Designing a minibinder for a CBS domain protein

A surface that mixes exposed phenylalanine rings with acids and amides poses an awkward chemical problem. Covering the rings sheds water favorably, but polar groups buried along with them need new partners. Our target, a CBS domain-containing protein from Nitrospirota, presents such a surface across its loops and a stretch of helix.

Target sequence: MVDQQALAALRESKFGRLTVGQLMEKDVQFGFKDQKAGVLANLMMEGFGSVPIVDRMNRLIGIVSEFDLLKAVRKGQHLNEVPAGDVMTSHPISLTQDTNILTAIDVLQNNHLIRAPVVDASGKLVGIIARSDILRGYLQTISS

Starting binder, 63 residues: MTKEELMEYFMSLSREEKKKLLRKLAKKYKFNEEFLGIDDDDNFDLNLKSVYKFFIRLMRRKR

The predicted pose of the binder on its target:
């Protein structure tokens, strides 16, 4: 049962007024479609889970996940022989830095995403936002 | 040293010095050296830059 009064209060709260740009990680680990997939596998080893792929103008063009890499391995492909562009998901779900944080929660949850890349109006990669970034933002604002 | 200063330092190194540094970091953090991309001549600078950026992030996490 959805409490409409509680939802209105949430939208007006300090947390509910935050944007993706205020909570996102700006130091984004990314790759290029011509990099060999094995290089990207190294970038994922500390639990990042996915690596956004950009073109030479820093525009988001894809994403490579551990699942994408393992699919290539299961096909018998050698990761140092396969470019990222051949294994990446094209047209990844992304957010903008002006996206309201409540909308960002809906996008992550409805698409079963742990994180999403963040782009500016030109489609350039400017950040990444994870569920944990949003929770940290909630905890930091609920006490003030 | 700032993250920007560390990157600037890395980019000033010779190609062989960059390779040696990345192999040393890979050994320190137990990553497979074969996947550093240093033999991919077409993407050499991009591979080295992205892998070094990764190690900078690892070093900052452990502080």
């Amino acid at each position: 049962m959805v409490d409409q009064q509680a939802l209105a209060a949430l939208r007006e709260s300090k947390f509910g007024r935050l944007t993706v740009g205020q909570l996102m990680e700006k130091d984004v680990q990314f790759g290029f479609k011509d990099q060999k997939a094995g290089v990207l596998a190294n970038l994922m080893m500390e639990g990042f889970g996915s690596v956004p792929i950009v073109d030479r103008m820093n525009r988001l063009i894809g994403i490579v996940s551990e699942f994408d890499l393992l699919k290539a391995v299961r096909k018998g492909q050698h990761l140092n022989e396969v470019p990222a562009g051949d294994v990446m998901t094209s047209h990844p779900i992304s957010l903008t830095q002006d996206t309201n944080i409540l909308t960002a929660i809906d996008v992550l949850q409805n698409n079963h995403l742990i994180r999403a890349p963040v782009v500016d109006a030109s489609g350039k990669l400017v950040g990444i936002i994870a569920r944990s970034d949003i929770l940290r933002g909630y905890l930091q604002t609920i006490s003030s | 040293m700032t993250k920007e200063e560390l990157m600037e330092y890395f980019m000033s190194l010779s190609r062989e010095e960059k390779k040696k540094l990345l192999r040393k970091l890979a050994k320190k953090y137990k990553f497979n050296e074969e996947f550093l991309g240093i033999d991919d001549d077409d993407n050499f600078d991009l591979n080295l830059k992205s892998v070094y950026k990764f190690f900078i992030r690892l070093m900052r996490r452990k502080r």

All structures and binding changes here are computed, not measured, and reflect how a prediction model rates each interface. A script makes each candidate by replacing residues in the template, meaning the best design so far. At the outset, the model cannot place the binder on the target with confidence.

Q: What does F31K, in a binder loop, do?

A: It is predicted to strengthen binding. The binder now settles into a pose, with Lys31 forming a salt bridge to the target's Glu46. The gain may owe as much to trading an oily ring for a charged side chain as to that particular bridge. This candidate becomes the template.

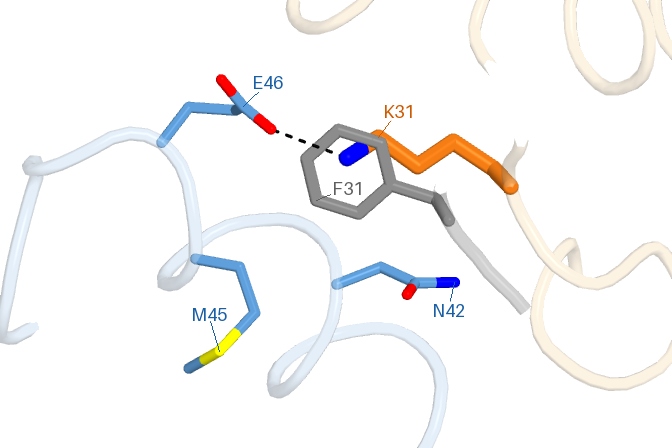
F31K near target Asn42, Met45 and Glu46, with the old side chain gray, the new one orange and target residues blue. Only one of the repeated predictions is pictured each time, with dashes for its possible hydrogen bonds; the text goes by what most predictions agree on, which may be fewer bonds.

Q: How does R57I, in the binder's third helix, fare?

A: The candidate is less likely to bind, by the model. Isoleucine still rests against the target's Asp27 and Phe48 but loses arginine's salt bridge to Asp27 and hydrogen bond to its backbone. Those losses may contribute, alongside lapsed contacts with target Gln29 and Glu46. Arg57 stays.

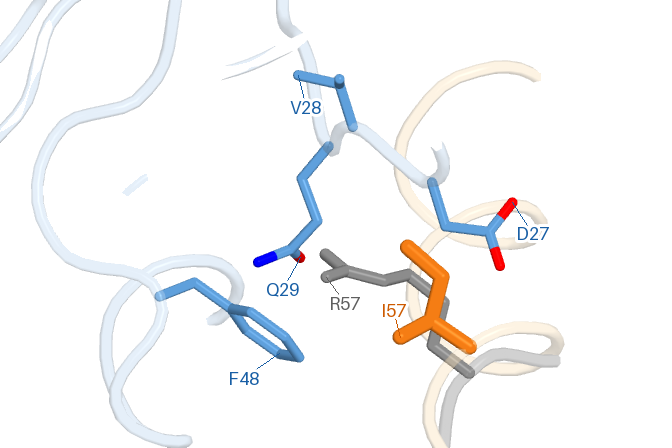
R57I beside target Asp27, Val28, Gln29 and Phe48.

Q: What about the loop replacement G37K?

A: Predicted binding weakens sharply, and it is discarded. Gly37 only grazes the target's Val39, yet with lysine the model finds no reliable pose. The loop may need glycine's small size or unusual backbone freedom.

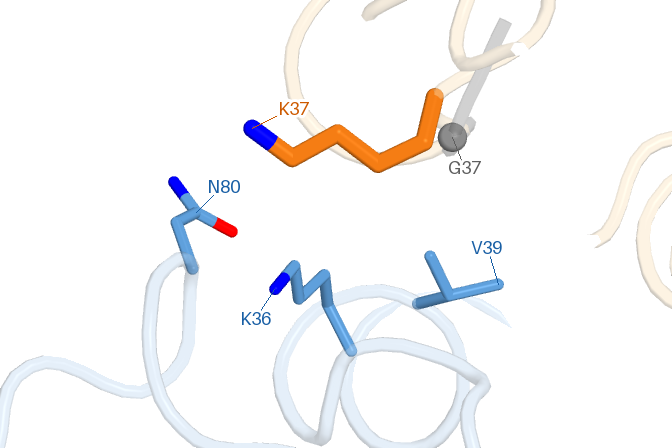
G37K with target Lys36, Val39 and Asn80.

Q: What happens with S50V, in the third helix?

A: It is predicted to weaken binding. Ser50 nestles against the target's Phe30 and Phe32, hydrogen bonding to Gln35, to the Phe30 backbone and, through its own backbone, to Gln29. Valine is branched and has no hydroxyl, which may explain why the pose becomes uncertain. Serine remains.

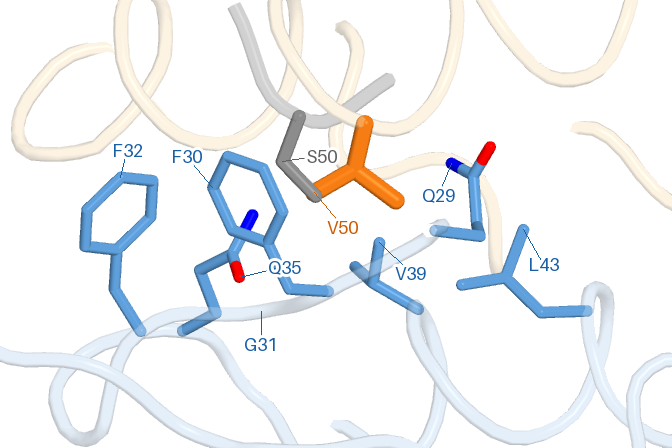
S50V among target Gln29, Phe30, Phe32 and Gln35.

Q: How does E34F+R57V, changing a loop and the third helix, compare?

A: It is about equally likely to bind, by the model, so the template stands. Phe34 loses a backbone hydrogen bond to target Asn80, and Val57 keeps its packing but gives up the polar bonds to target Asp27. Binder residues 31, 32 and 35 gain contacts with target Asn42, perhaps compensating.

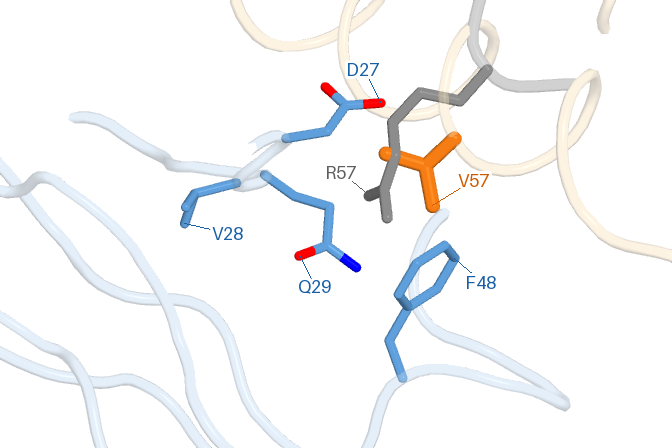
R57V beside target Asp27, Val28, Gln29 and Phe48.

Q: What does G37A do to the loop?

A: The binder becomes far less likely to bind, by the model, and Gly37 is retained. A methyl group is enough to leave it without a dependable pose. Since alanine and lysine fare alike, backbone shape or tight space is a likelier cause than charge.

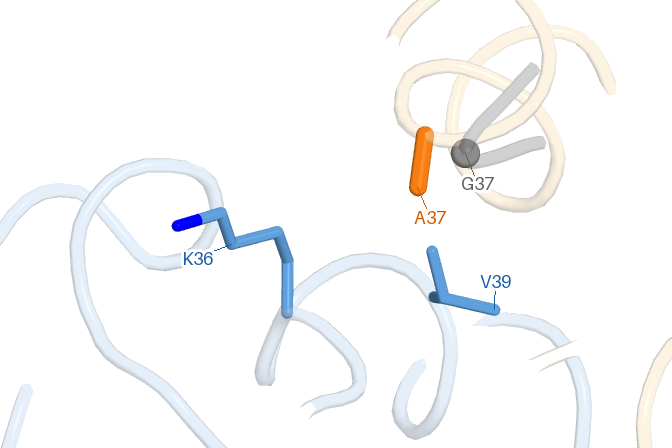
G37A laid onto the earlier design's pose, near target Lys36 and Val39.

Q: And K53Y, in the third helix?

A: Binding is predicted to strengthen. Tyrosine exchanges lysine's salt bridge with target Asp27 for a hydrogen bond and still lies against target Gln29 and Phe30. Its ring plausibly suits Phe30 better than a flexible chain does. Although loop contacts with target Gly38 and Asn80 disappear, Tyr53 joins the template.

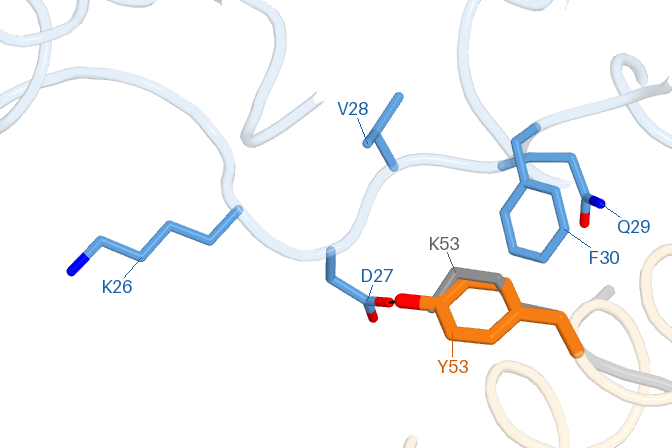
K53Y alongside target Asp27, Gln29 and Phe30.

Q: What comes of N47M, early in that helix?

A: This candidate is less likely to bind, by the model, and is set aside. Methionine preserves the packing and backbone hydrogen bond with target Gln35 and also touches target Asp34, so the contacts do not explain the decline.

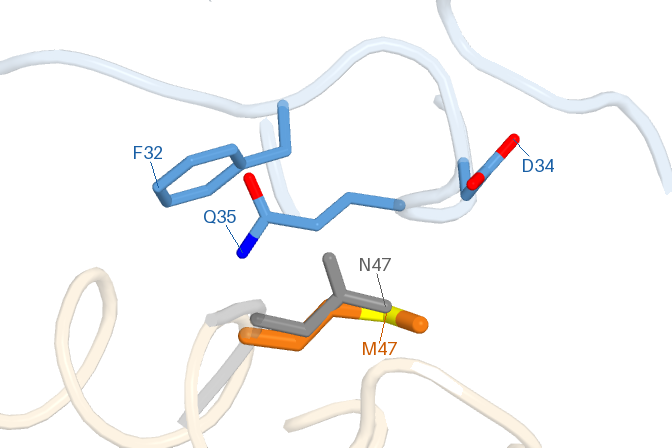
N47M near target Phe32, Asp34 and Gln35.

Q: How does V51Y+Y53I, both in the third helix, turn out?

A: The pair is predicted to weaken binding greatly and is dropped. Val51 brushes target Gln35 and Val39, whereas Tyr51 finds no lasting partner. Ile53 keeps its packing but cannot hydrogen bond to target Asp27, and the binder's Arg57 loses its salt bridge there too. Neither replacement can be blamed alone.

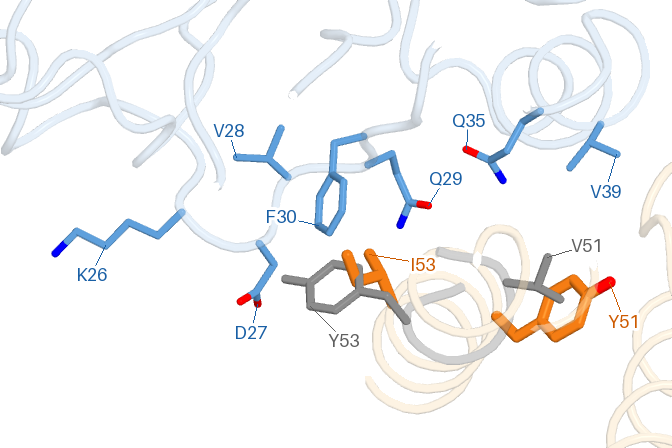
V51Y+Y53I with target Asp27, Gln29, Phe30, Gln35 and Val39.

Q: What does S50R do?

A: By the model, the candidate is far less likely to bind, and no trustworthy pose emerges. Arginine probably cannot fit where serine bonds to the target's Gln29, Phe30 and Gln35. As with valine, the result suggests a spot for something small and polar, and Ser50 stays.

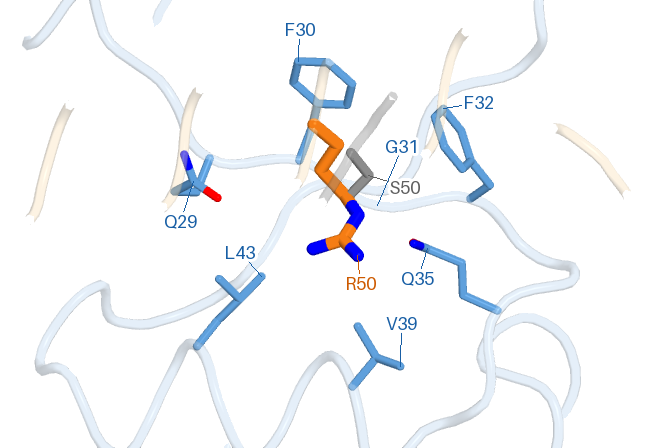
S50R among target Gln29, Phe30, Phe32 and Gln35.

Q: What about L58F, late in the third helix?

A: Predicted binding weakens, so leucine is kept. Leu58 sits against target Glu46, while phenylalanine only skims Glu46 and Gln29. The helix loses other contacts as the binder's loop gains some, suggesting that the ring shifts the pose.

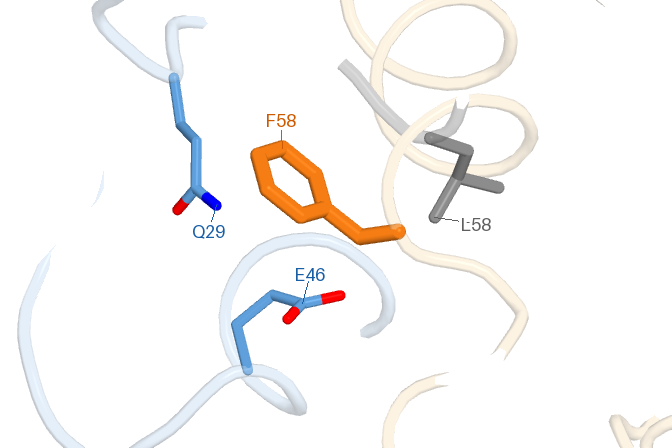
L58F near target Gln29 and Glu46.

Q: How does F35D+L46H, in the loop and third helix, fare?

A: It is more likely to bind, by the model, and becomes the template. Asp35 keeps a backbone hydrogen bond to target Asn42 and now packs against it. His46 retains leucine's contacts with target Phe32 and Arg56 and adds a hydrogen bond to Asp34. Binder Phe54 and Arg57 also reach target Phe48. This candidate alone cannot tell us which replacement matters.

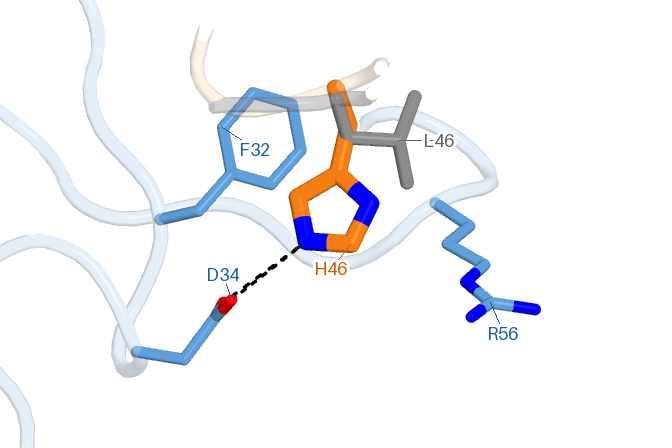
L46H with target Phe32, Asp34 and Arg56.

Q: What follows from N47S+Y53H, both in the third helix?

A: Together they are predicted to weaken binding, and neither is kept. Ser47 loses asparagine's hydrogen bond to target Asp34. His53 still bonds to target Asp27 and adds a bond to the Val28 backbone, but offers a smaller ring. Either change could be responsible.

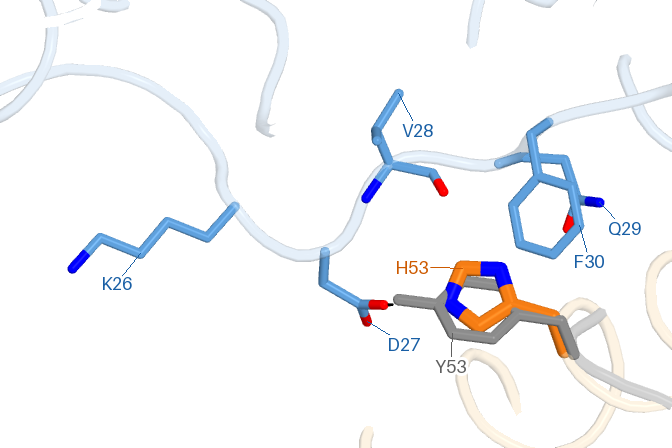
Y53H alongside target Asp27, Val28, Gln29 and Phe30.

Q: What if H46L restores the original leucine?

A: Predicted binding is essentially unchanged, and His46 stays. Leucine still covers target Phe32 and Arg56 but lets go of Asp34. That hydrogen bond therefore looks dispensable, pointing to F35D as the likelier source of the earlier gain.

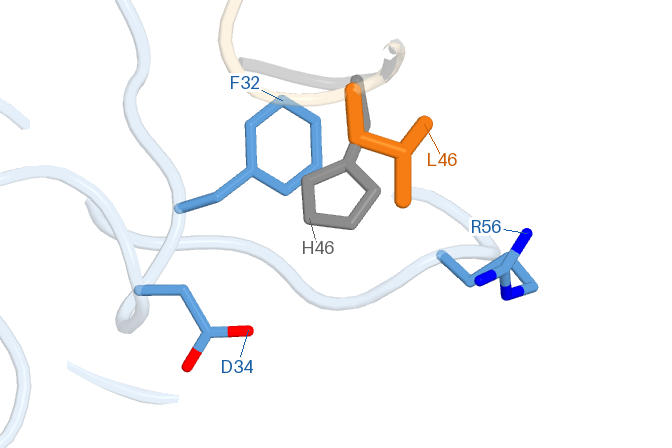
H46L with target Phe32, Asp34 and Arg56.

Q: What does R61N, in the binder's tail, do?

A: The candidate is about as likely to bind, by the model, and is not adopted. Arginine's hydrogen bond to the backbone of target Glu46 goes unreplaced, so it seems to contribute little.

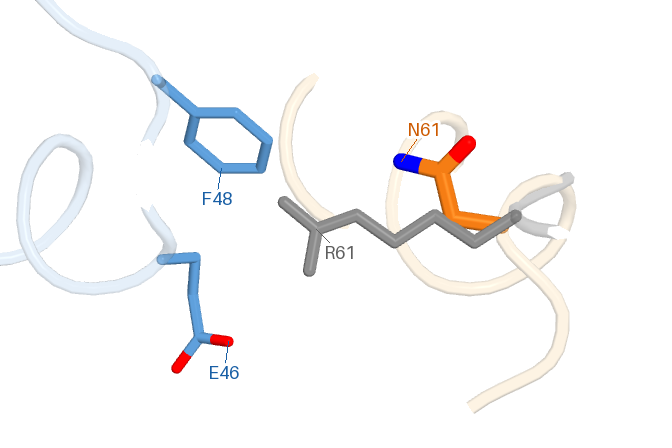
R61N near target Glu46 and Phe48.

Q: And K31R, back in the loop?

A: Predicted binding holds about level, and Lys31 remains. Arginine keeps the charge but makes no consistent target contact. The salt bridge to target Glu46 thus seems insufficient to explain the benefit of F31K.

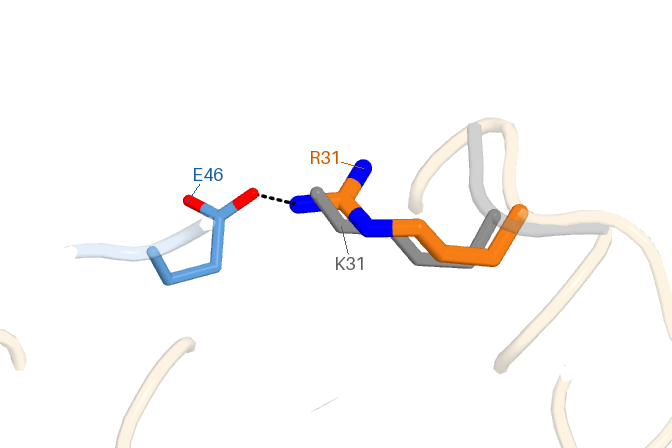
K31R near target Glu46.

Q: How does K49F, in the third helix, compare?

A: It is predicted to strengthen binding and is carried forward. Like lysine, phenylalanine lies against target Phe30, but an aromatic partner probably covers that ring better. The binder's Lys3 also gains contacts with target Phe30 and Asn58, which may help, while Asp35 loses its backbone bond to target Asn42.

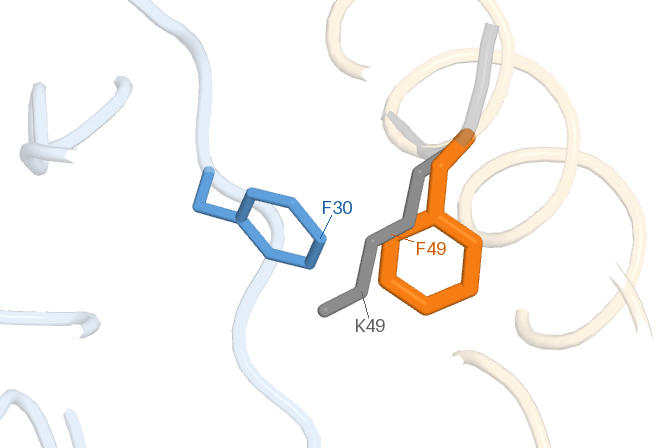
K49F beside target Phe30.

Q: What happens with K3Y+R57G, in the first and third helices?

A: The candidate is less likely to bind, by the model, and is rejected. Tyr3 still touches target Phe30 but loses the hydrogen bond to Asn58. Gly57 forfeits the polar bonds to target Asp27 and most of arginine's packing, and may also loosen the helix. The two effects cannot be separated.

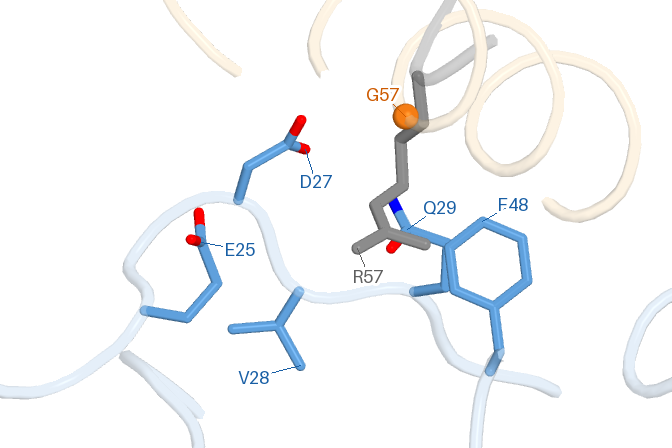
R57G beside target Asp27, Val28, Gln29 and Phe48.

The best design overall carries F31K+F35D+L46H+K49F+K53Y. By the model, it is far more likely to bind than the start, and its interface is predicted with confidence.

Final sequence: MTKEELMEYFMSLSREEKKKLLRKLAKKYKKNEEDLGIDDDDNFDHNLFSVYYFFIRLMRRKR

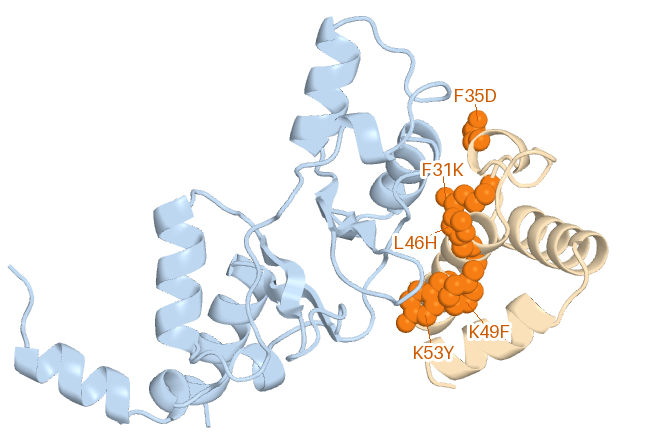
The final complex, with the target pale blue, the binder pale orange and side chains that differ from the start as orange spheres.

For this target, the predictions favor an interface carried by the binder's third helix. They prefer aromatic residues at 49 and 53 against target Phe30, with Tyr53 also bonding to target Asp27, and a small, hydrogen-bonding serine at 50. Binder Arg57 and Arg60 pair with that same aspartate, although one double replacement tolerates losing Arg57. Binder Asn47 meets target Gln35, while Phe54 covers target Leu43 and Phe48, and Leu58 rests on target Glu46. Position 46 accepts histidine or leucine, and position 61 arginine or asparagine.

In the binder's loop, the predictions favor lysine or arginine at 31, glycine at 37 and probably aspartate at 35. They argue against adding a side chain at 37, enlarging Ser50, or placing methionine at 47, isoleucine at 57 or phenylalanine at 58.